A minibinder against the helical face of a NO VEIN C-terminal domain protein

The surface in question belongs to a bacterial NO VEIN C-terminal domain-containing protein. It is built mainly from helices bearing aliphatic and aromatic side chains, and is bordered by loops and strands with polar and charged groups. All structures and binding effects described here are computed, and none has been measured.

The target sequence, possibly one domain of a longer protein, is: MKDPLDGLSVGALLNLHGQILARLREAKVLRSENNPAGDYTEWLLVQKLGLRLEPNSSKGFDAIDANGERIQIKGRRVTSRNTSRQLSVIRQLEEQPFDWLLAVIFDENWKVLRAMKLPWAAVTRYSTYRRHVNGHVLILRDHLLDDPSVQDITAQLSED

The starting binder, a helical design of 64 residues, is: DEEEEDEEAAGGMSPEERIEMKLSFAKHVTKQMIKQMKASGNADPEILALLELKARILELLLAQ

Folding the sequences together gives this model.
């Protein structure tokens, strides 16, 4: 039996996809159109770690954990073409805008390859100030786990 | 410090890689929503069908 979508052009597939999105938004199944990648990282962390998302992104952190501590969330997908684990720039790190960084590296299939929970002090210790972006950059290399203050949370995020 | 790792930000990814990343992510999220709805037992069958159709379209787009 032939798949009924077989033979549709890319344009037809995109059009149908847009109609499905409209129906799902009308039904209140979808909340956001503008940041689906960020939505997944945040959804995963809420689901697995019980975080409460901060609606006001201008506060310099993304979530509050069960202890009331401020959490910054960063995610990065690596592929065979681009294996870098460099996270996006951290602005005003010296102001201590968060208490913990939760950083997730996904493989090209969106499986969790590595995830870490770092206190602000470790982020400060291992990040490098970059003048051209006026901020700090952290590369999430596995050797950061040699620091006892850095927690490997990969297993917690990898379960169903 | 000026090695491949300086290029992570928003740069260093071709337009094709950005599209593939968005499609791959959308497929993954859609499949997780389907899994969650089936596990709940309270899934609206029309919503589930729309999500399954969405996932199939994304598979076809990724396969080109």
């Amino acid at each position: 039996m032939k798949d009924p979508l077989d033979g549709l052009s890319v344009g037809a597939l995109l059009n149908l996809h847009g109609q499905i999105l409209a129906r799902l938004r009308e039904a209140k199944v979808l909340r956001s159109e503008n940041n689906p990648a960020g939505d997944y990282t945040e959804w995963l962390l809420v689901q697995k770690l019980g975080l409460r998302l901060e609606p006001n992104s201008s506060k310099g952190f993304d979530a509050i954990d069960a202890n009331g501590e401020r959490i910054q969330i960063k995610g990065r997908r690596v592929t065979s073409r681009n294996t870098s684990r460099q996270l996006s720039v951290i602005r005003q790190l010296e102001e201590q805008p968060f208490d913990w960084l939760l950083a997730v590296i996904f493989d090209e299939n969106w499986k969790v390859l590595r995830a870490m929970k770092l206190p602000w002090a470790a982020v400060t210790r291992y990040s490098t100030y970059r003048r051209h972006v006026n901020g700090h950059v952290l590369i999430l290399r596995d050797h950061l786990l040699d620091d006892p203050s850095v927690q490997d949370i990969t297993a917690q995020l990898s379960e169903d | 410090d000026e090695e491949e790792e300086d290029e992570e930000a928003a740069g260093g990814m071709s337009p094709e890689e950005r599209i593939e990343m968005k499609l791959s992510f959308a497929k993954h999220v859609t499949k997780q929503m389907i899994k969650q709805m089936k596990a709940s037992g309270n899934a609206d069958p029309e919503i589930l069908a729309l999500l399954e159709l969405k996932a199939r379209i994304l598979e076809l787009l990724l396969a080109q």

Each mutant is made from the baseline, the best design up to that point, and is compared with it. Substitutions always refer to the binder. The starting design is the first baseline, and its position on the target cannot be modelled with confidence.

The first mutant, p.Glu5Asp, leaves the predicted stability of the complex about the same. It shortens an acidic side chain in the binder's N-terminal loop while keeping the charge. Neither version has a reliable placement on the target, and the baseline stays.

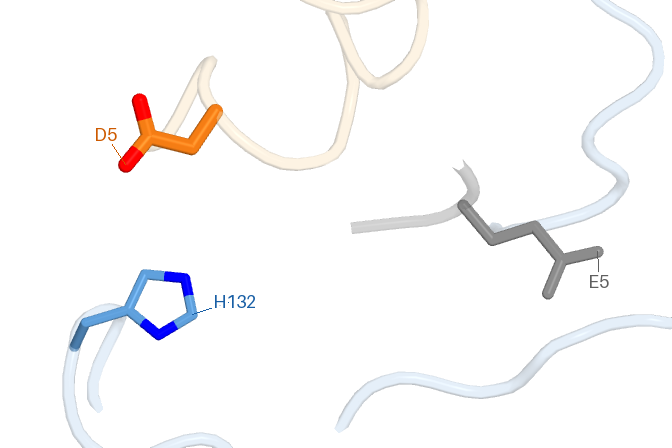
The site of p.Glu5Asp near target His132, with the old side chain in gray, the new one in orange and target residues in blue, as in the other close-ups. Throughout, dashed lines are the polar contacts of just the one model drawn; the text counts only contacts that most of the models share.

With p.Leu50Ala, the binder is predicted to hold the target less tightly, and the substitution is dropped. Helix 3 loses most of a hydrophobic side chain, which may remove useful packing surface, but with neither design securely placed, no particular contact can be blamed.

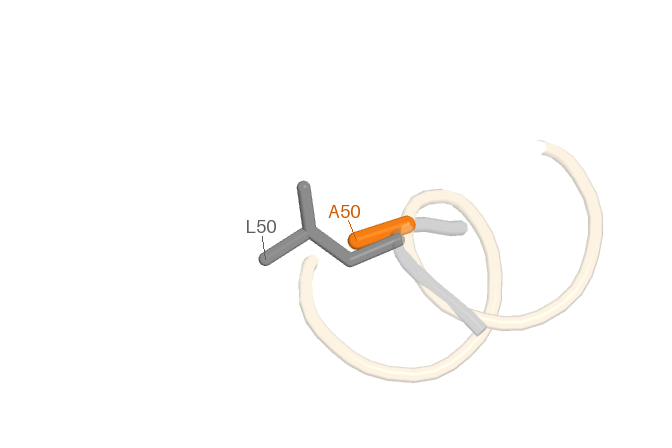
The site of p.Leu50Ala, with no target residue close enough to be drawn.

The pair p.Glu4Gln and p.Asp6Asn seems to leave predicted affinity intact. Two carboxylates, in the N-terminal loop and helix 1, become neutral amides of similar shape. The binding mode remains uncertain, and neither is kept.

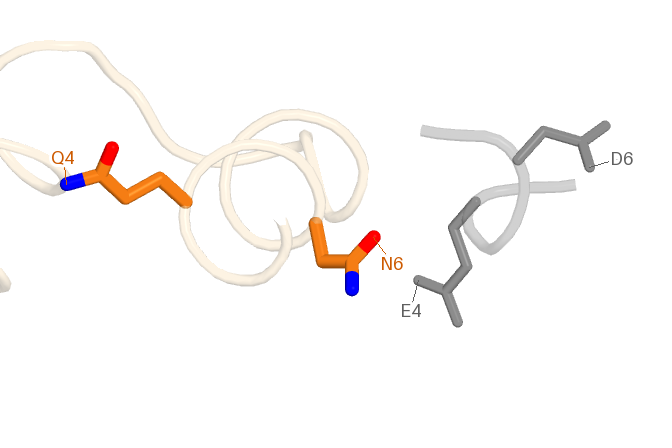
The sites of p.Glu4Gln and p.Asp6Asn, with no target residue close enough to be drawn.

For p.Gln36Asn, the computed change in binding is negligible. The amide on helix 2 loses one methylene of reach, and the resulting Asn36 keeps no steady contact with the target. Gln36 is retained.

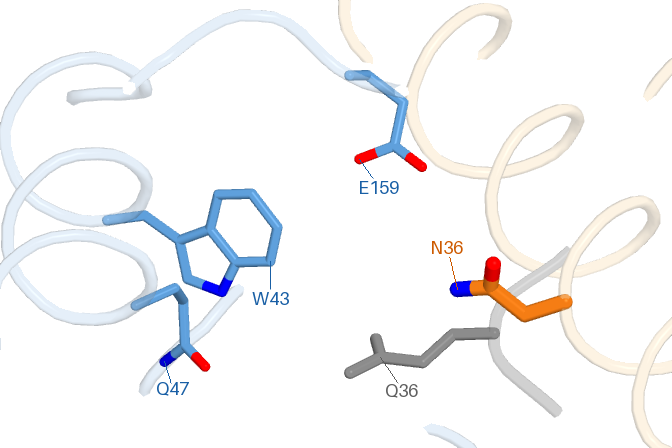
The site of p.Gln36Asn, with target Trp43, Gln47 and Glu159.

Combining p.Gly12Gln, p.Glu17Ile and p.Gln36Phe leaves the modelled complex about as stable as before. A loop glycine gains a side chain, and two polar positions on helix 2 become hydrophobic. The added nonpolar surface does not settle the binder into a defined site, and the baseline stands.

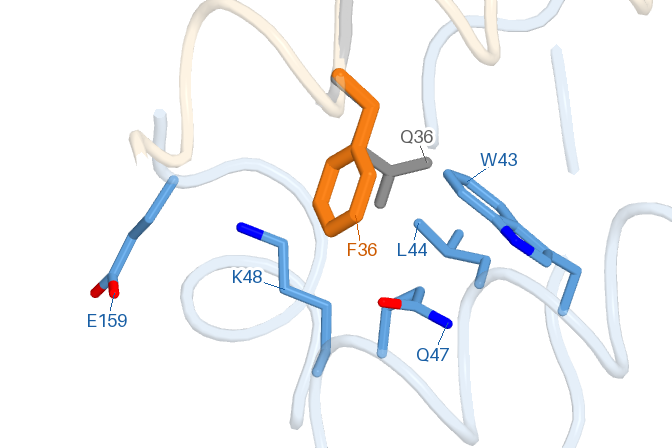
The site of p.Gln36Phe, with target Trp43, Leu44, Gln47, Lys48 and Glu159.

With p.Asp6Asn and p.Glu7Pro, the binder is expected to stick much as it did. Both remove negative charge from helix 1, and proline also restricts the backbone. The placement is still unresolved, and the pair is set aside.

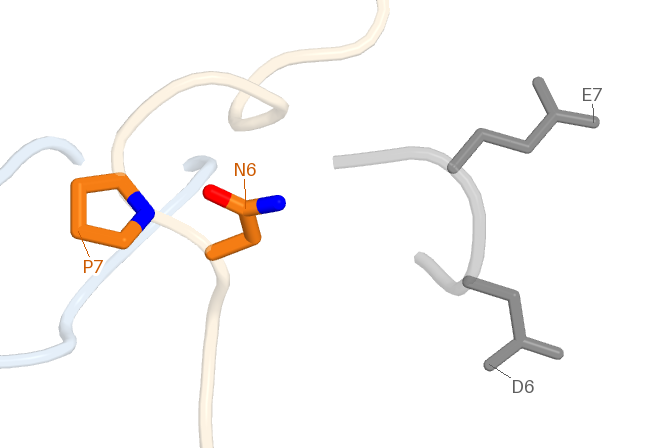
The sites of p.Asp6Asn and p.Glu7Pro, with no target residue close enough to be drawn.

Together, p.Glu5Gly, p.Asp6Met and p.Ala39Lys appear to leave computed affinity where it was. They remove two acids near the N terminus and add a base to helix 2, again without producing a dependable binding mode. The mutant is not kept, and so far making the binder less acidic has achieved little.

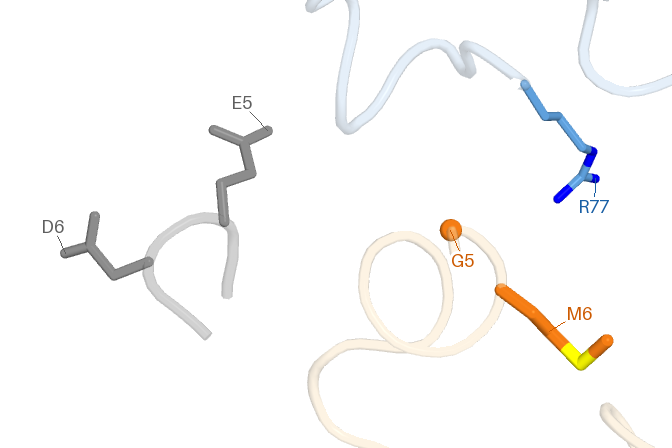
The sites of p.Glu5Gly and p.Asp6Met, with target Arg77.

For p.Ala26Asn with p.Lys54Arg, the prediction is an increase in binding. The binder now takes up a defined position. Its Arg54, on helix 3, hydrogen bonds to target His17 and packs against both that ring and target Leu21, while its Asn26, on helix 2, only grazes target Pro36. Arginine keeps the charge of lysine but ends in a broad, flat group with more hydrogen bond donors, well suited to a histidine beside a hydrophobic patch. This makes Arg54 the likelier contributor, although the two substitutions are not tested separately. Both enter the new baseline.

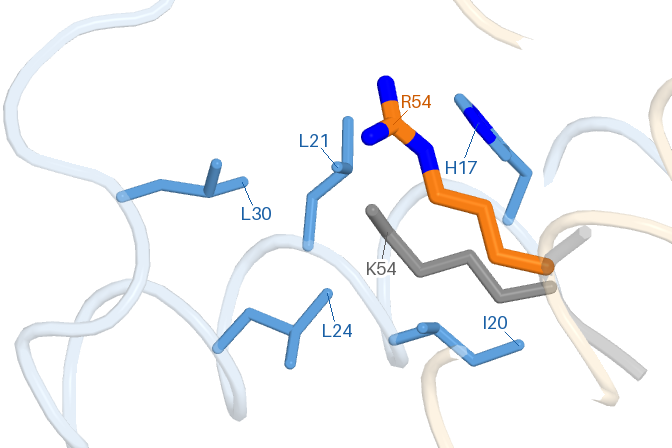
The site of p.Lys54Arg, with target His17, Ile20, Leu21, Leu24 and Leu30.

The mutant carrying p.Glu8Gly and p.Gln32Leu leaves the predicted stability of the complex essentially unchanged. Position 8, in helix 1, has no lasting target contact either way. On helix 2, Leu32 rests against target Tyr40 as Gln32 did, though the binder shifts. A more hydrophobic partner for that ring brings no evident gain in this pairing, and the baseline stays.

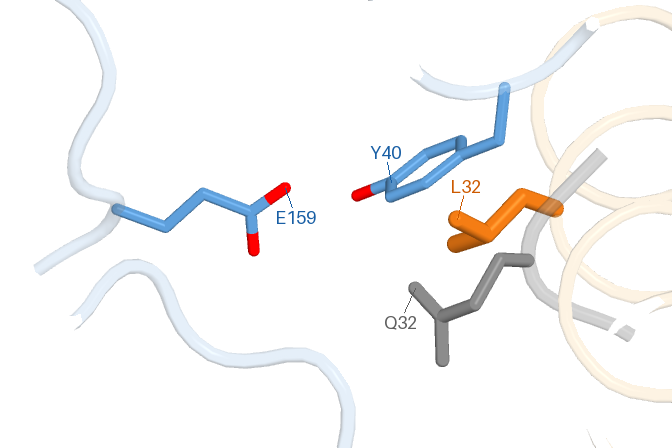
The site of p.Gln32Leu, with target Tyr40 and Glu159.

With p.Met13Tyr, the binder is modelled to hold on about as tightly as before. This loop methionine has no steady partner, and the tyrosine merely brushes target Asn82. So light a touch probably buries little of the ring, and the substitution is not adopted.

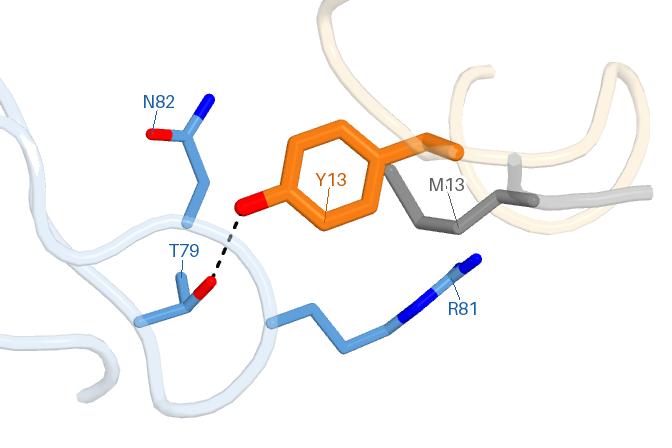
The site of p.Met13Tyr, with target Thr79, Arg81 and Asn82.

The substitution p.Val29Leu seems to preserve predicted affinity. The binder's Val29, on helix 2, packs against target Tyr40, whereas the longer leucine loses that contact. The binder moves, and its His28 meets Tyr40 instead. One contact apparently compensates for the other, and valine is retained.

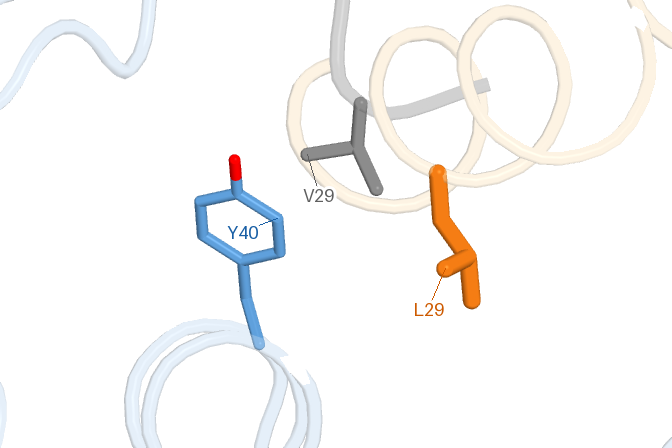
The site of p.Val29Leu, with target Tyr40.

For p.His28Gly, computed binding increases. In the baseline, this helix 2 histidine lies against target Trp110, which the glycine scarcely reaches. The binder shifts, however, so that its Val29 and Gln32 now pack on Trp110 and its Phe25 on target Arg77. The histidine ring may have been holding the helix away from a better fit. Glycine usually costs helix stability, but here the room it makes appears to be worth more. This mutant becomes the baseline.

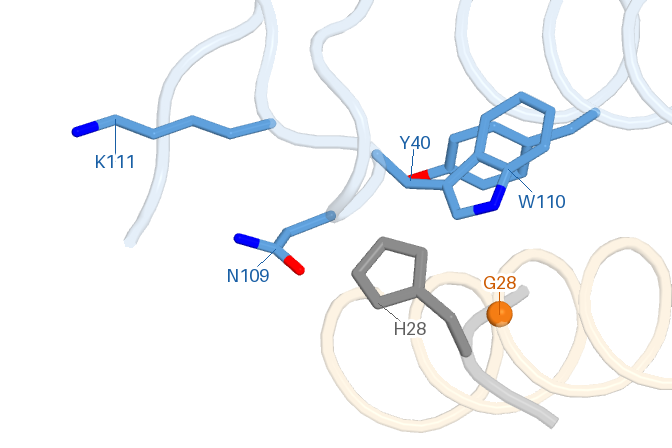
The site of p.His28Gly, with target Tyr40, Asn109, Trp110 and Lys111.

The combination of p.Gly28His, p.Leu53Gln and p.Arg54Lys greatly destabilizes the predicted complex. The binder no longer has a reliable position. Histidine returns beside target Trp110, a polar amide replaces the helix 3 leucine that packed on target Leu5 and Ile20, and lysine replaces the arginine that engaged target His17 and Leu21. Each could plausibly do harm, but their shares cannot be separated. The mutant is discarded.

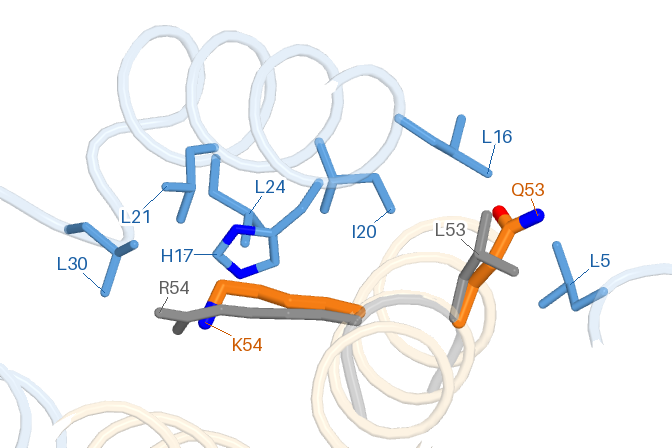
The sites of p.Leu53Gln and p.Arg54Lys, with target Leu5, Leu16, His17, Ile20, Leu21, Leu24 and Leu30.

With p.Glu2Ala and p.Glu7Arg, the binder is expected to stick about as well as the baseline. Loop position 2 trades a glancing contact with target Asn35 for one with target Ala37. In helix 1, Arg7 lacks the backbone hydrogen bond that linked Glu7 to target Asn82. These peripheral contacts seem to count for little, and the pair is not kept.

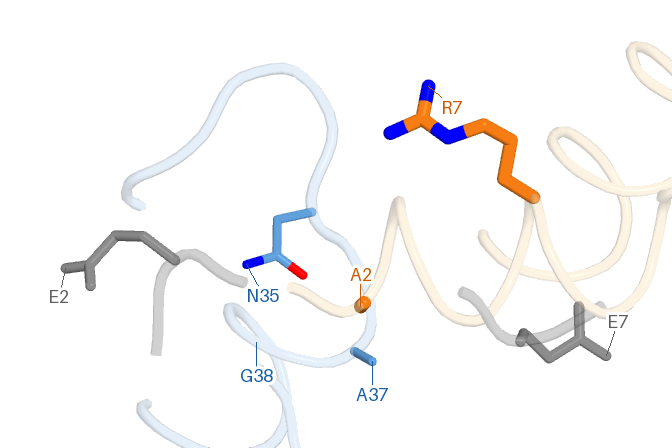
The sites of p.Glu2Ala and p.Glu7Arg, with target Asn35, Ala37 and Gly38.

Together, p.Ala9Val, p.Leu50Asp and p.Arg54Ile sharply diminish predicted affinity. Position 9, in helix 1, only exchanges a faint contact with target Arg81 for one with Asn82. On helix 3, Leu50 had packed against target Ile20, Arg23 and Leu24. Asp50 forms a salt bridge with Arg23, but also presses a carboxylate against the two hydrophobic residues, where shedding water is likely to be costly. Ile54 packs on target Ile20 and Leu21 but gives up the hydrogen bond and packing with His17.

Elsewhere, binder Lys22 gains a hydrogen bond to target Asn34 and binder Ile47 meets target Leu24, yet these additions do not make up the loss. The helix 3 substitutions are the probable cause, though neither is isolated, and the baseline stands.

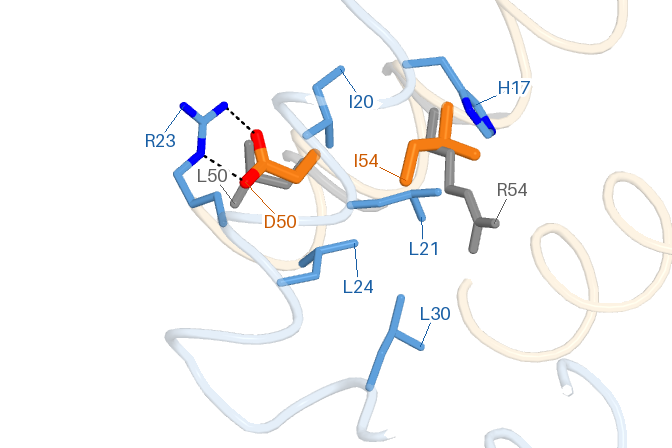
The sites of p.Leu50Asp and p.Arg54Ile, with target His17, Ile20, Leu21, Arg23, Leu24 and Leu30.

For p.Glu2Asp, the prediction shows no appreciable change in binding. The shorter acid skims target Asn35 just as the longer one does, consistent with a tolerant loop position. Glu2 stays.

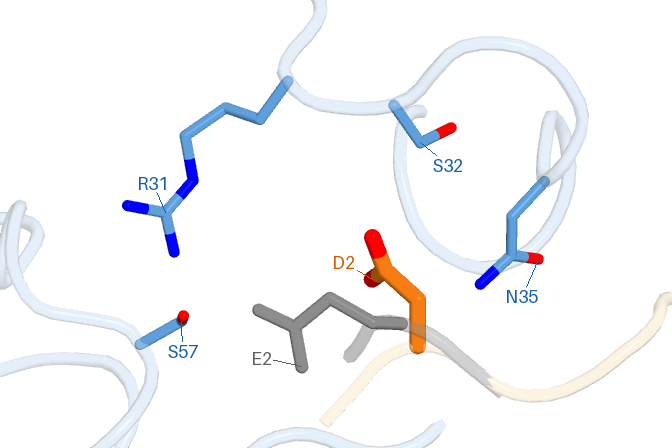
The site of p.Glu2Asp, with target Arg31, Ser32, Asn35 and Ser57.

The pair p.Leu51Pro and p.Arg56Lys strongly destabilizes the modelled complex. In the baseline, binder Leu51 packs on target Leu24, while binder Arg56 forms a salt bridge with target Asp3 and lies against target Leu5. The mutant cannot be placed with confidence. Proline lacks the backbone NH that a helix needs and probably distorts helix 3, although the shorter reach of lysine may also contribute. Both are rejected.

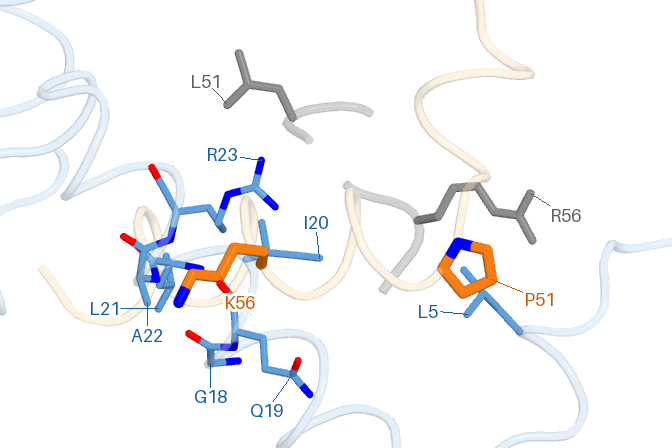
The sites of p.Leu51Pro and p.Arg56Lys, with target residues including Leu5, Ile20, Leu21 and Arg23.

With p.Ala9Asp, the binder is predicted to grip the target much as before. The helix 1 alanine only just reaches target Arg81, and the aspartate forms a salt bridge with it. An ion pair at the edge of an interface competes with water, which may explain why it adds so little. It is not carried forward.

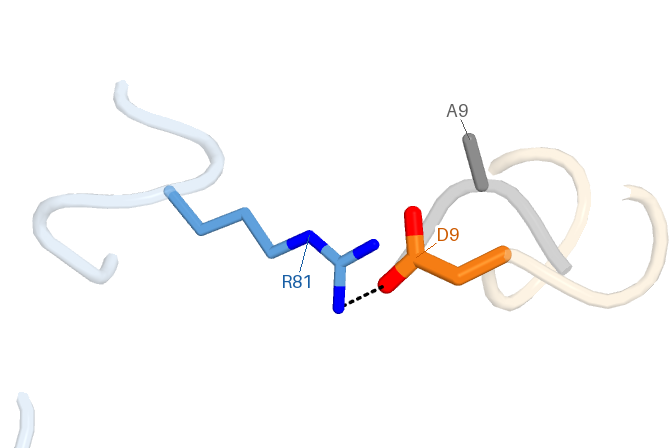
The site of p.Ala9Asp, with target Arg81.

The combination of p.Glu5Gly, p.Phe25Ala and p.Gln32Met greatly enhances predicted affinity. Loop position 5 has no steady target contact before or after. On helix 2, Phe25 had packed on target Pro36, Arg77 and Trp110. Ala25 keeps the Pro36 contact, gives up Arg77 and makes a backbone hydrogen bond with Trp110. Met32 packs on target Tyr40 and Trp110 as glutamine did, but with a flexible, sulfur-containing side chain that suits aromatic rings. Binder Lys22 also gains a hydrogen bond to the backbone of target Asn34.

A reasonable reading is that removing the phenyl ring lets helix 2 seat more closely while methionine improves the packing, but no single substitution can claim the gain. All three are kept.

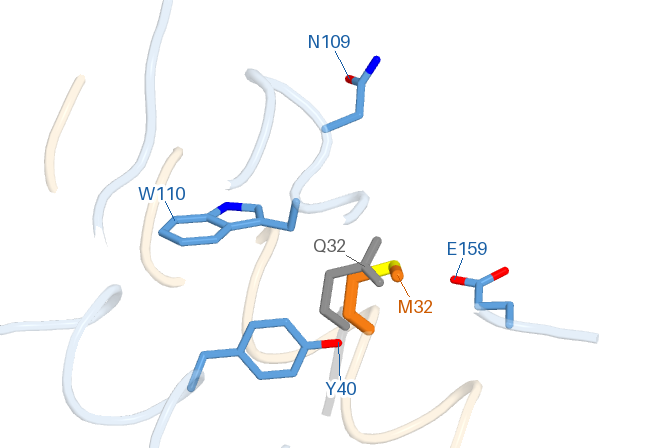
The site of p.Gln32Met, with target Tyr40, Asn109, Trp110 and Glu159.

This mutant is the best design overall, with a confidently modelled interface and far better predicted binding than the start. It carries p.Glu5Gly, p.Phe25Ala, p.Ala26Asn, p.His28Gly, p.Gln32Met and p.Lys54Arg.

Its sequence is: DEEEGDEEAAGGMSPEERIEMKLSANKGVTKMMIKQMKASGNADPEILALLELRARILELLLAQ

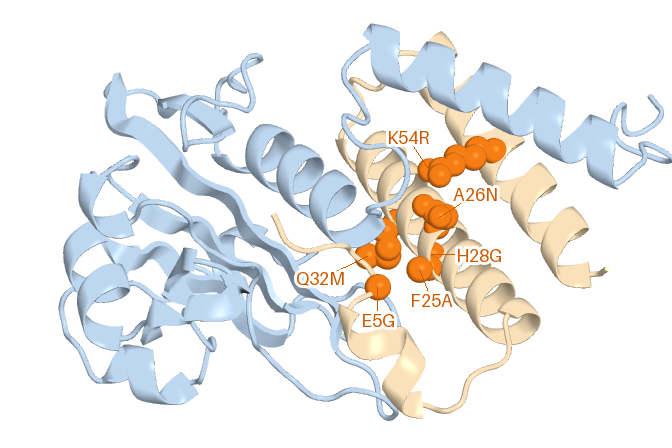
The whole final complex, with the target in pale blue, the binder in pale orange and the side chains that differ from the start as orange spheres.

The predictions favor a binder that covers two neighboring patches. On the first, an intact helix 3 lays aliphatic side chains along the target: Leu50 and Leu51 against target Leu24, Leu53 against Leu5 and Ile20, and Ile57, Leu60 and Leu61 around Leu13, although these last three are never varied. Arginines supply the polar contacts, with binder Arg54 hydrogen bonding to target His17 and binder Arg56 pairing with target Asp3.

On the second patch, formed by target Pro36, Tyr40, Trp43 and Trp110, the predictions favor small residues at binder positions 25 and 28 and nonpolar packing from binder Val29, Met32, Met33 and Met37. Around them, binder Lys22 bonds to the backbone of target Asn34, Gln36 to target Tyr40, and Lys35 to target Glu159.

The changes to avoid, judging partly from combined mutants, are bulky rings on helix 2 beside target Trp110, proline within helix 3, small or polar replacements for its interface leucines, and loss of the arginine facing target His17. Adjusting charge near the binder's N terminus, even when it creates a salt bridge, is predicted to bring little by itself.